The binder covered a long, mostly helical stretch of a DUF5618 domain-containing protein from Candidatus Nephrothrix sp. EaCA. This surface was hydrophobic at one end, carried acidic side chains and a loop near the middle, and was rich in lysine and arginine at the other end.

Target sequence: MYAVSSCVYFQLLADLQKLFPVNTQEIADQYKKALRRMNNAKEILSAKAGKEGKYYHYEDVKYVKKACRVAYKAVLIAINAYLEMKGKTVNGKPDLVNLNDYRRALNDDTEMFNDYNNARSTLYCAGGNGNLNSLTIASGMESGDAIINAIRPAD

Starting binder, a 94-residue minibinder: SLSDSTKFILMIIAAIIVVQLQRKIRRLYREIADLDDDAEEAAFDAEDAGGSAGANDEARAARRARKRRKKELEEEIKELEEKITEIEDAVANL

A model of the two together, with the target as the first chain:
């Protein structure tokens, strides 16, 4: 009896993930969810984090942390949907997915790679841990918007 | 005894099924993430209101309901993972 190699099976899985049509309604739902989260984050900054004024600093660290964490969650929703559109799903449970898995999945997409790295650095690492610099946070918000726009439904 | 062509066709069918099961699992993980986001937002709102709002009966009931729903989703994921394992064991025996 001839047994089929597990390498053949796993290559077939990888190939099939690229060939299956993406559910456009699911992507549209993820786009709306990510956009809502990002808009909420911007509202928290404008309404509760304090005026940035001429000093380019927010004043309330509690609300800056909250806003940046909400914004980064929007980025994660969008990047996961983007990778699904490209047939490049990251493996494992979401709580086990880390920076290296996203960077590996994006290694051939320079613009998205750079936007993801900047959003993580400025929103998750800096603002999420209390960096109040409004220019740093604005940079992260711009990268996050670019990622969210990449999954925007046609029309 | 099965021909090599028949074995390959069965592998294609199995891989198609497994991809669909993996997609369902990812959707369930998105629901879990939504529940975790709701819990974090509720905790933040309670802290913002002075802390005592998180200790009342309504807040505790909402936390329990989210926990139950999350557990239900985790159990469904486990069932789907077991089905994937069964399919892959069958493929390994071709």
């Amino acid at each position: 009896m001839y047994a089929v190699s597990s390498c053949v099976y796993f290559q077939l899985l990888a190939d099939l993930q690229k060939l299956f049509p993406v559910n456009t309604q699911e992507i549209a739902d993820q786009y709306k969810k990510a956009l809502r989260r990002m808009n909420n984050a911007k509202e928290i900054l404008s309404a509760k984090a304090g005026k940035e004024g001429k000093y380019y600093h927010y004043e309330d660290v509690k609300y800056v942390k909250k806003a940046c964490r909400v914004a980064y969650k929007a980025v994660l929703i969008a990047i996961n949907a983007y990778l699904e559109m490209k047939g490049k799903t990251v493996n494992g449970k979401p709580d086990l997915v880390n920076l290296n898995d996203y960077r590996r999945a994006l290694n051939d997409d320079t613009e998205m790679f750079n936007d993801y790295n900047n959003a993580r650095s400025t929103l998750y690492c800096a603002g999420g841990n209390g960096n109040l610099n409004s220019l740093t946070i604005a940079s992260g918000m711009e990268s996050g918007d670019a990622i969210i726009n990449a999954i925007r439904p046609a029309d | 005894s099965l021909s090599d062509s028949t074995k390959f066709i069965l592998m294609i069918i199995a891989a198609i099924i497994v991809v669909q099961l993996q997609r369902k699992i990812r959707r369930l993980y998105r629901e879990i993430a939504d529940l975790d986001d709701d819990a974090e937002e509720a905790a933040f709102d309670a802290e913002d209101a002075g802390g005592s709002a998180g200790a009342n009966d309504e807040a505790r009931a909402a936390r329990r309901a989210r926990k139950r729903r999350k557990k239900e989703l985790e159990e469904e994921i486990k069932e789907l993972e077991e089905k994937i394992t069964e399919i892959e064991d069958a493929v390994a025996n071709l």

All structures were generated by modelling, and the effects on binding were predicted from them, not measured.

The binder's long first helix supplied most of the contacts. It ran from the target's Val8, Tyr9, Leu12 and Phe20, past Glu26, Glu84 and the Lys93 loop, to Arg37, Lys73 and Lys62. Its second helix reached target Tyr9. Every change below was made in the binder.

The first candidate combined p.Met11Leu, p.Gln20Val and p.Ile32Val, and predicted affinity rose. Binder Met11 had lain against target Val8, Tyr9 and Leu12, whereas leucine settled against Ser5 and Val8. At binder position 20, a glutamine that only grazed target Phe20 gave way to a valine resting on the ring, plausibly a better match for a nonpolar surface. Binder Val32 brushed target Lys93, and binder Phe8 gained contacts with target Val8 and Leu12. No single change could be credited, but all three were carried forward in what became the best design so far.

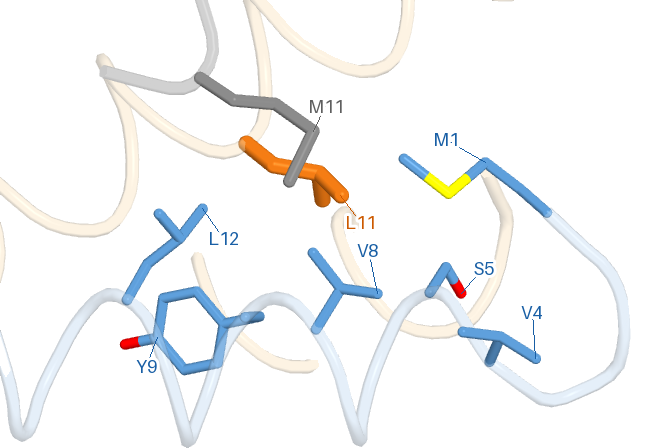
The p.Met11Leu change near target Ser5, Val8, Tyr9 and Leu12, with the old side chain gray, the new one orange and target residues blue. In every panel, a dashed line is a polar contact in that particular model; the discussion ignores those that don't recur across predictions.

With p.Ile16Phe and p.Tyr29Glu, predicted affinity held about level. Binder residue 16 traded target Leu16 for Phe20. Binder Tyr29 had rested on the target loop at Gly92, Lys93 and Pro94, but glutamate found no lasting partner, despite the nearby lysine. The phenylalanine may have offset that loss, or the loss mattered little. Neither change was kept.

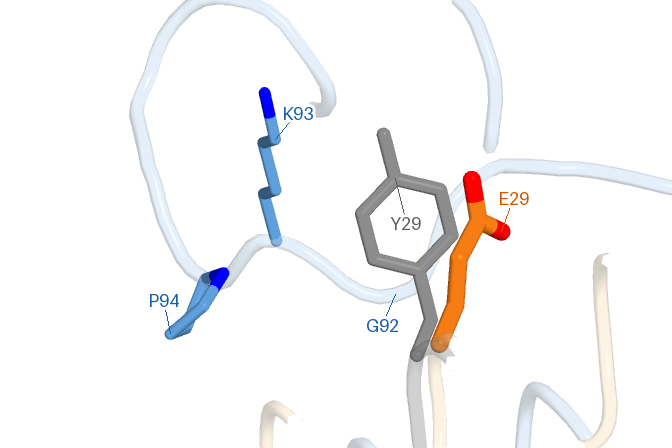
The p.Tyr29Glu change beside target Gly92, Lys93 and Pro94.

The set p.Leu11Val, p.Val18Leu and p.Tyr29Gln was predicted to weaken binding greatly. The shorter valine at binder position 11 left target Ser5 and Val8 and only skimmed Leu12, while Gln29 retained just Pro94 of the target loop. Binder Leu18 added target Tyr9, but binder Phe8 and Ile12 both lost target Leu12. Thinner hydrophobic coverage may explain the rejection.

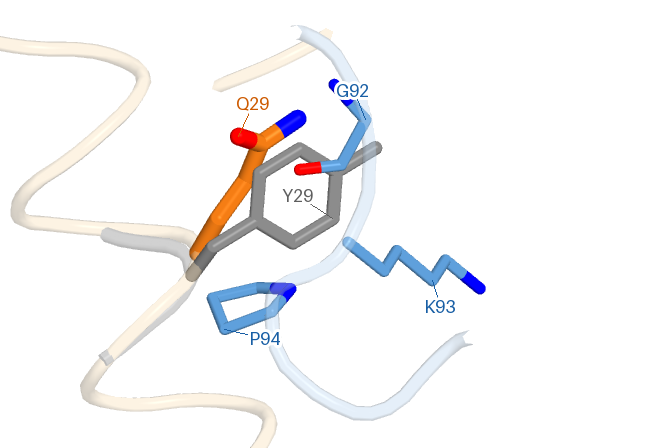
The p.Tyr29Gln change at the target loop of Gly92, Lys93 and Pro94.

When p.Leu11Phe was paired with p.Arg30Tyr, the modelled interface deteriorated. The phenylalanine met the same target residues as leucine, Ser5 and Val8. Binder Arg30, however, had formed salt bridges with target Glu26 and Glu84, and tyrosine replaced them with a contact to Asn80. Removing a positive charge from between two acids was the likelier cost, and the pair was dropped.

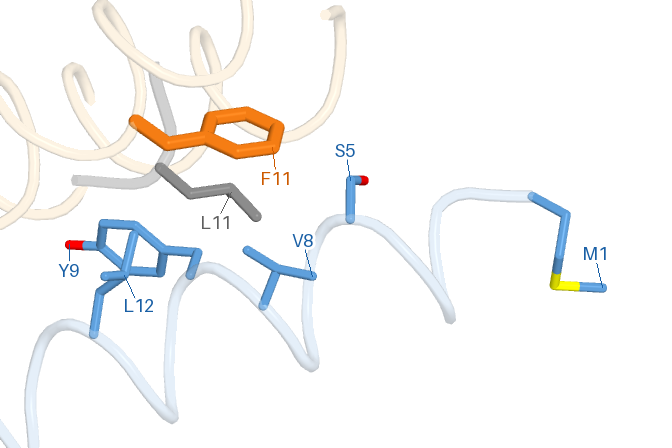
The p.Leu11Phe change among target Ser5, Val8, Tyr9 and Leu12.

Next came p.Tyr29Glu, p.Glu88Ala and p.Val91Ile, and predicted affinity fell. On the binder's second helix, Glu88 had lain against target Tyr9 and hydrogen-bonded to it, which an alanine side chain cannot do. Binder Ile91 kept valine's contacts and added packing against target Ser5, while Glu29 hardly reached the loop. Since Glu29 had already appeared in a neutral candidate, suspicion fell on the second-helix changes. None was retained.

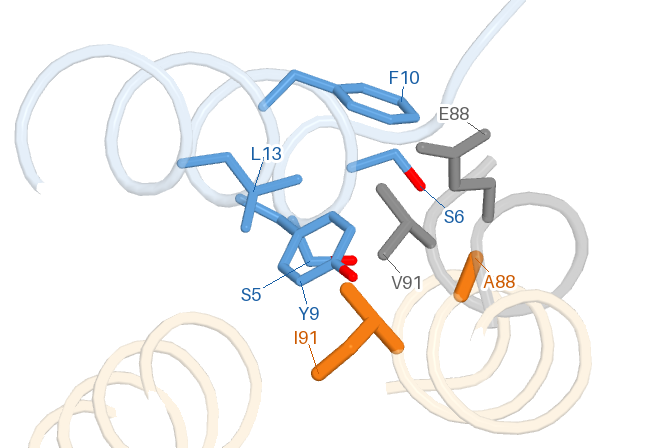
The p.Val91Ile and p.Glu88Ala changes near target Ser5, Ser6, Tyr9 and Phe10.

Combining p.Ile12Met, p.Asp48Ser and p.Lys70Arg left the modelled interface about as good as before. Binder Met12 extended from target Leu12 to Leu16. Binder Asp48 had formed a salt bridge with target Lys62 and a hydrogen bond with Tyr63, whereas serine managed only a hydrogen bond to Lys62. Arginine at binder position 70 no longer sat by the like charge of target Lys93. Gains and losses may have cancelled, and the best design so far stood.

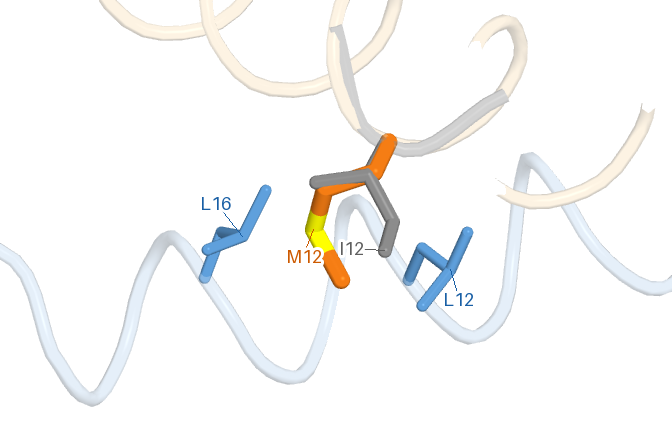
The p.Ile12Met change facing target Leu12 and Leu16.

A candidate carrying p.Leu11Val, p.Asp37Val and p.Glu41Phe was predicted to weaken binding. Binder Asp37 had paired with target Arg37 and Lys73, and valine gave up both for glancing contacts with Tyr72 and Leu76. Binder Phe41 reached target Arg69 and Tyr124, while Val11 shifted to target Val8 and Tyr9. These changes left no acid at either position 37 or 41 to face the basic patch, which may have hurt. The set was discarded.

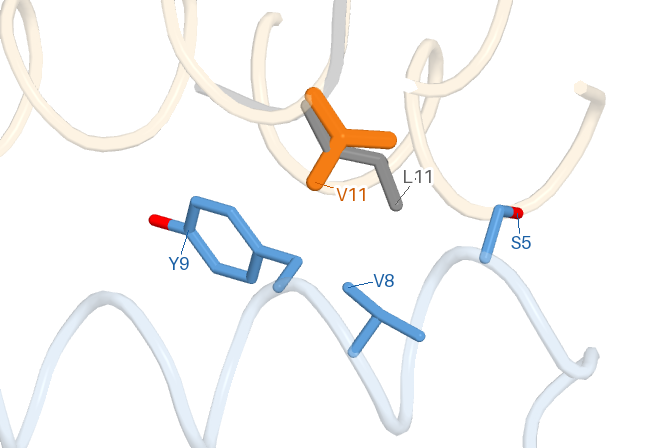
The p.Leu11Val change near target Ser5, Val8 and Tyr9, with the old binder laid onto the new pose.

With p.Arg23Phe, p.Arg30Lys and p.Glu88Ser, predicted affinity fell. Binder Phe23 still lay against target Phe20 but could not supply arginine's hydrogen bond to the backbone of Pro21. Binder Lys30 preserved both salt bridges, and Ser88 kept the hydrogen bond to target Tyr9 without the packing. Several modest losses may have added up, so matching the charge at position 30 did not secure this candidate a place.

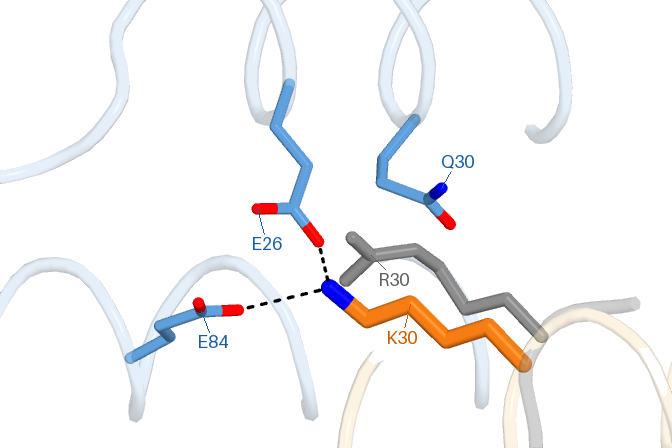
The p.Arg30Lys change among target Glu26, Gln30 and Glu84.

The modelled interface deteriorated with p.Glu40Gln, p.Val91Trp and p.Ala92Tyr. Neutralizing binder Glu40 removed its salt bridge to target Lys73. Binder Trp91 lay against target Ser5 and Tyr9 but lost the backbone hydrogen bond to Ser5, and Tyr92 reached target Tyr2. Meanwhile, binder Phe8 and Leu11 both left target Val8. The added aromatic surface apparently did not repay these losses, and the changes were set aside.

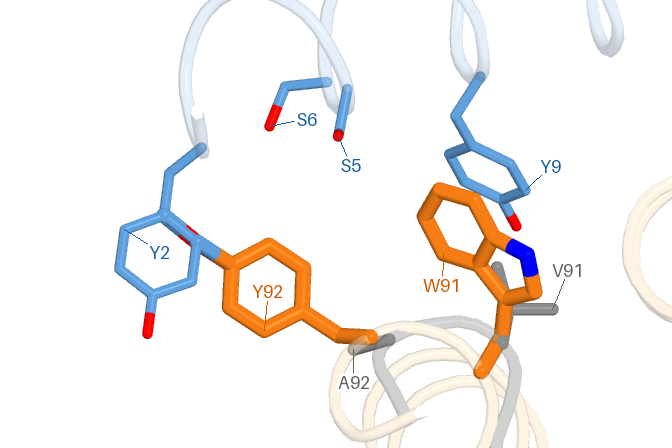
The p.Val91Trp and p.Ala92Tyr changes near target Tyr2, Ser5, Ser6 and Tyr9.

Introducing p.Phe8Val and p.Val20Phe made little difference to predicted affinity. The valine at binder position 8 no longer reached target Val8 or Leu12. The phenylalanine at binder position 20 met target Phe20, just as valine had, and binder Ile16 joined it there. The visible contacts of binder Phe8 thus seemed dispensable in this setting, though neither change was adopted.

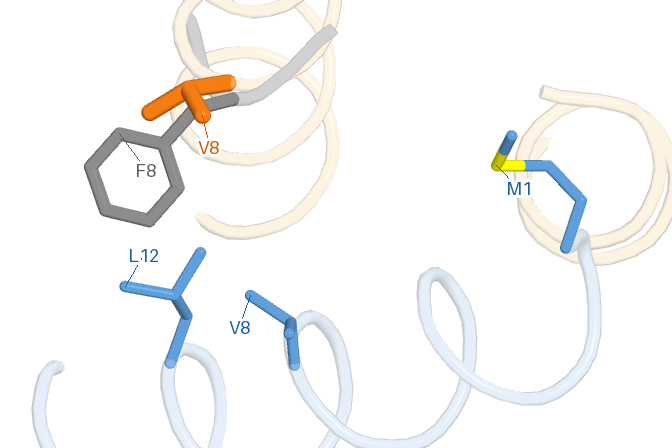
The p.Phe8Val change near target Met1, Val8 and Leu12.

For p.Phe8Leu, p.Arg27Glu and p.Lys70Arg, predicted affinity was essentially unchanged. Binder Leu8 only brushed target Val8. Binder Arg27 had made marginal contact with target Glu26, so reversing its charge removed little, and Arg70 again stayed clear of the target. These positions appeared tolerant, and the best design so far remained in place.

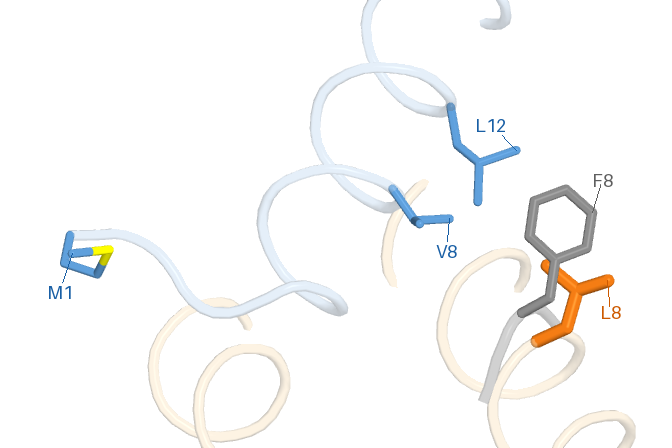
The p.Phe8Leu change near target Met1, Val8 and Leu12.

Together, p.Arg30His, p.Asp34Ile and p.Asp37Glu made predicted affinity fall sharply. Histidine, shorter than arginine and mostly neutral, lost the salt bridges to target Glu26 and Glu84. Isoleucine lost the one that binder Asp34 had made with target Lys33. Binder Glu37 still paired with target Arg37 but no longer with Lys73. Dismantling so much charge pairing at once probably accounted for the rejection.

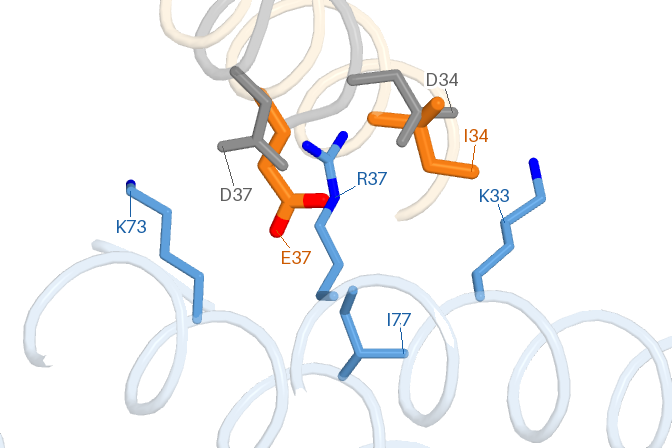
The p.Asp37Glu and p.Asp34Ile changes near target Lys33, Arg37, Lys73 and Ile77.

The combination of p.Leu11Lys, p.Val19Ile and p.Val20Leu was predicted to leave binding much the same. Binder Lys11 made only faint contacts with the target's hydrophobic end. Binder Ile19 added target Leu16 to the Leu13, Gln17 and Phe20 that valine had touched, and Leu20 stayed on target Phe20. Fuller packing at position 19 may have balanced looser packing at 11. The set was not kept.

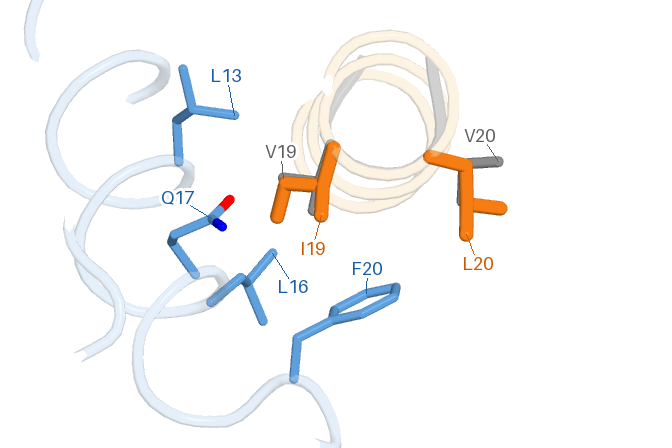
The p.Val19Ile and p.Val20Leu changes against target Leu13, Leu16, Gln17 and Phe20.

With p.Arg23Phe, p.Arg30Thr and p.Asp34Trp, the modelled interface deteriorated badly. Binder Phe23 again lacked the hydrogen bond to target Pro21, and Thr30 reached neither target acid. Binder Trp34 spread over target Gln30, Lys33 and Ile77 but gave up the salt bridge to Lys33. This was another rejected candidate lacking the charges at both 30 and 34, suggesting that packing was a poor substitute here.

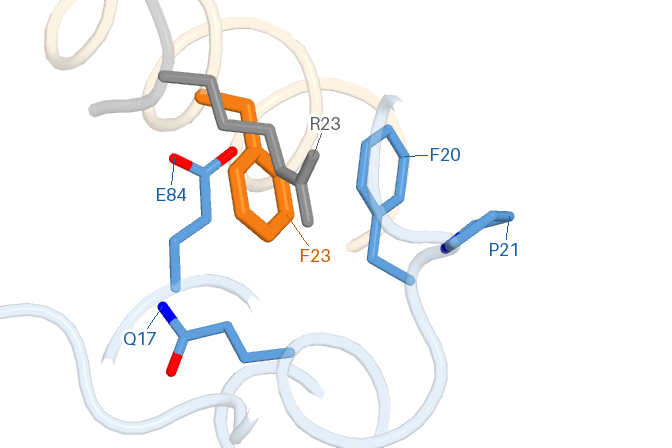
The p.Arg23Phe change near target Gln17, Phe20, Pro21 and Glu84.

Pairing p.Val19Ile with p.Tyr29Trp was predicted to strengthen binding. Isoleucine's extra carbon again brought target Leu16 within reach. Tryptophan covered the same target residues as tyrosine, Gly92, Lys93 and Pro94, and its broader ring may have suited that exposed loop. Target Glu84 switched its salt bridge from binder Arg30 to Arg26. Neither change was tested alone, and both were carried into the new best design so far.

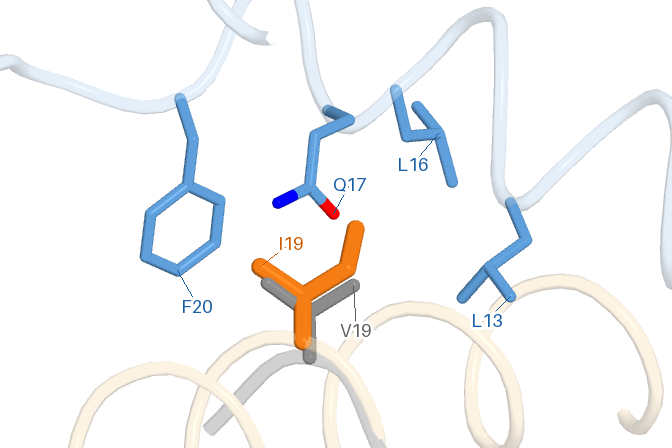
The p.Val19Ile change against target Leu13, Leu16, Gln17 and Phe20.

On that background, p.Asp37Phe, p.Glu41Asp and p.Leu73Ala improved the modelled interface. Binder Phe37 surrendered aspartate's salt bridges but lay against target Arg37, Lys73 and Asp95, where a ring can cover the long stems of basic side chains. Binder Asp41 took over the charge pairing, engaging target Arg37 and Lys73 as well as Lys66, which glutamate had already reached. This handover may explain the contrast with the earlier Val37 and Phe41 combination. Binder position 73 had no stable target contact before or after, so the contacts did not reveal its role. All three changes were kept.

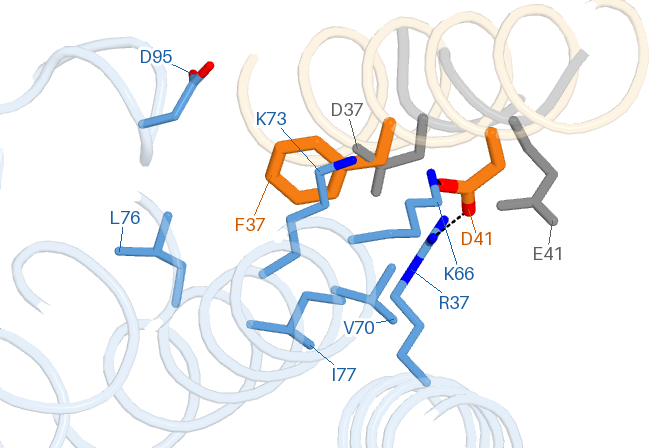
The p.Asp37Phe and p.Glu41Asp changes near target Arg37, Lys66, Lys73 and Asp95.

That candidate was the best overall, with predicted affinity far above the starting binder's and a confidently modelled interface. It carried p.Met11Leu, p.Val19Ile, p.Gln20Val, p.Tyr29Trp, p.Ile32Val, p.Asp37Phe, p.Glu41Asp and p.Leu73Ala.

Final binder: SLSDSTKFILLIIAAIIVIVLQRKIRRLWREVADLDFDAEDAAFDAEDAGGSAGANDEARAARRARKRRKKEAEEEIKELEEKITEIEDAVANL

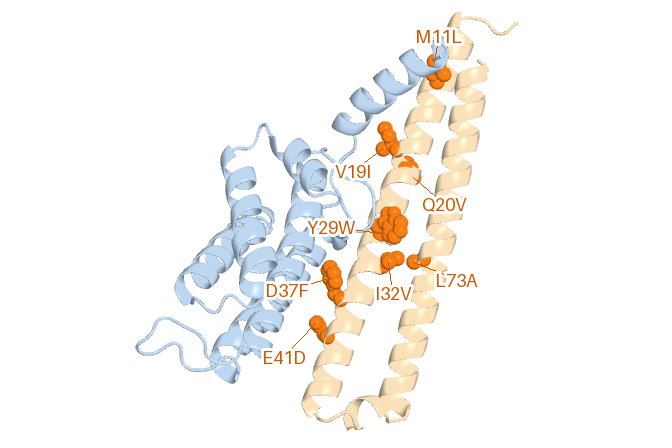
The final complex, with the target pale blue, the binder pale orange and side chains that differ from the start shown as orange spheres.

Because changes always came in groups, the preferences at single positions remained inferences. At the target's hydrophobic end, the predictions favored medium-sized aliphatic residues on the binder: Leu11 against target Ser5 and Val8, Ile19 against Leu13, Leu16 and Phe20, and Val20 against Phe20. They also favored retaining binder Glu88 and Val91 beside target Tyr9, while binder positions 8, 27 and 70 appeared more forgiving.

In the middle, the predictions favored binder Arg23 for the backbone of target Pro21, Arg30 for Glu26 and Glu84, and a large aromatic at 29 for the Lys93 loop. Along the target's basic stretch, they favored acids at binder positions 34, 40 and 41, with phenylalanine at 37 when Asp41 supplied the neighbouring salt bridges. The choices to avoid, on these predictions, were valine at 11, larger side chains at 91, and above all removing the charges at 30 and 34 together.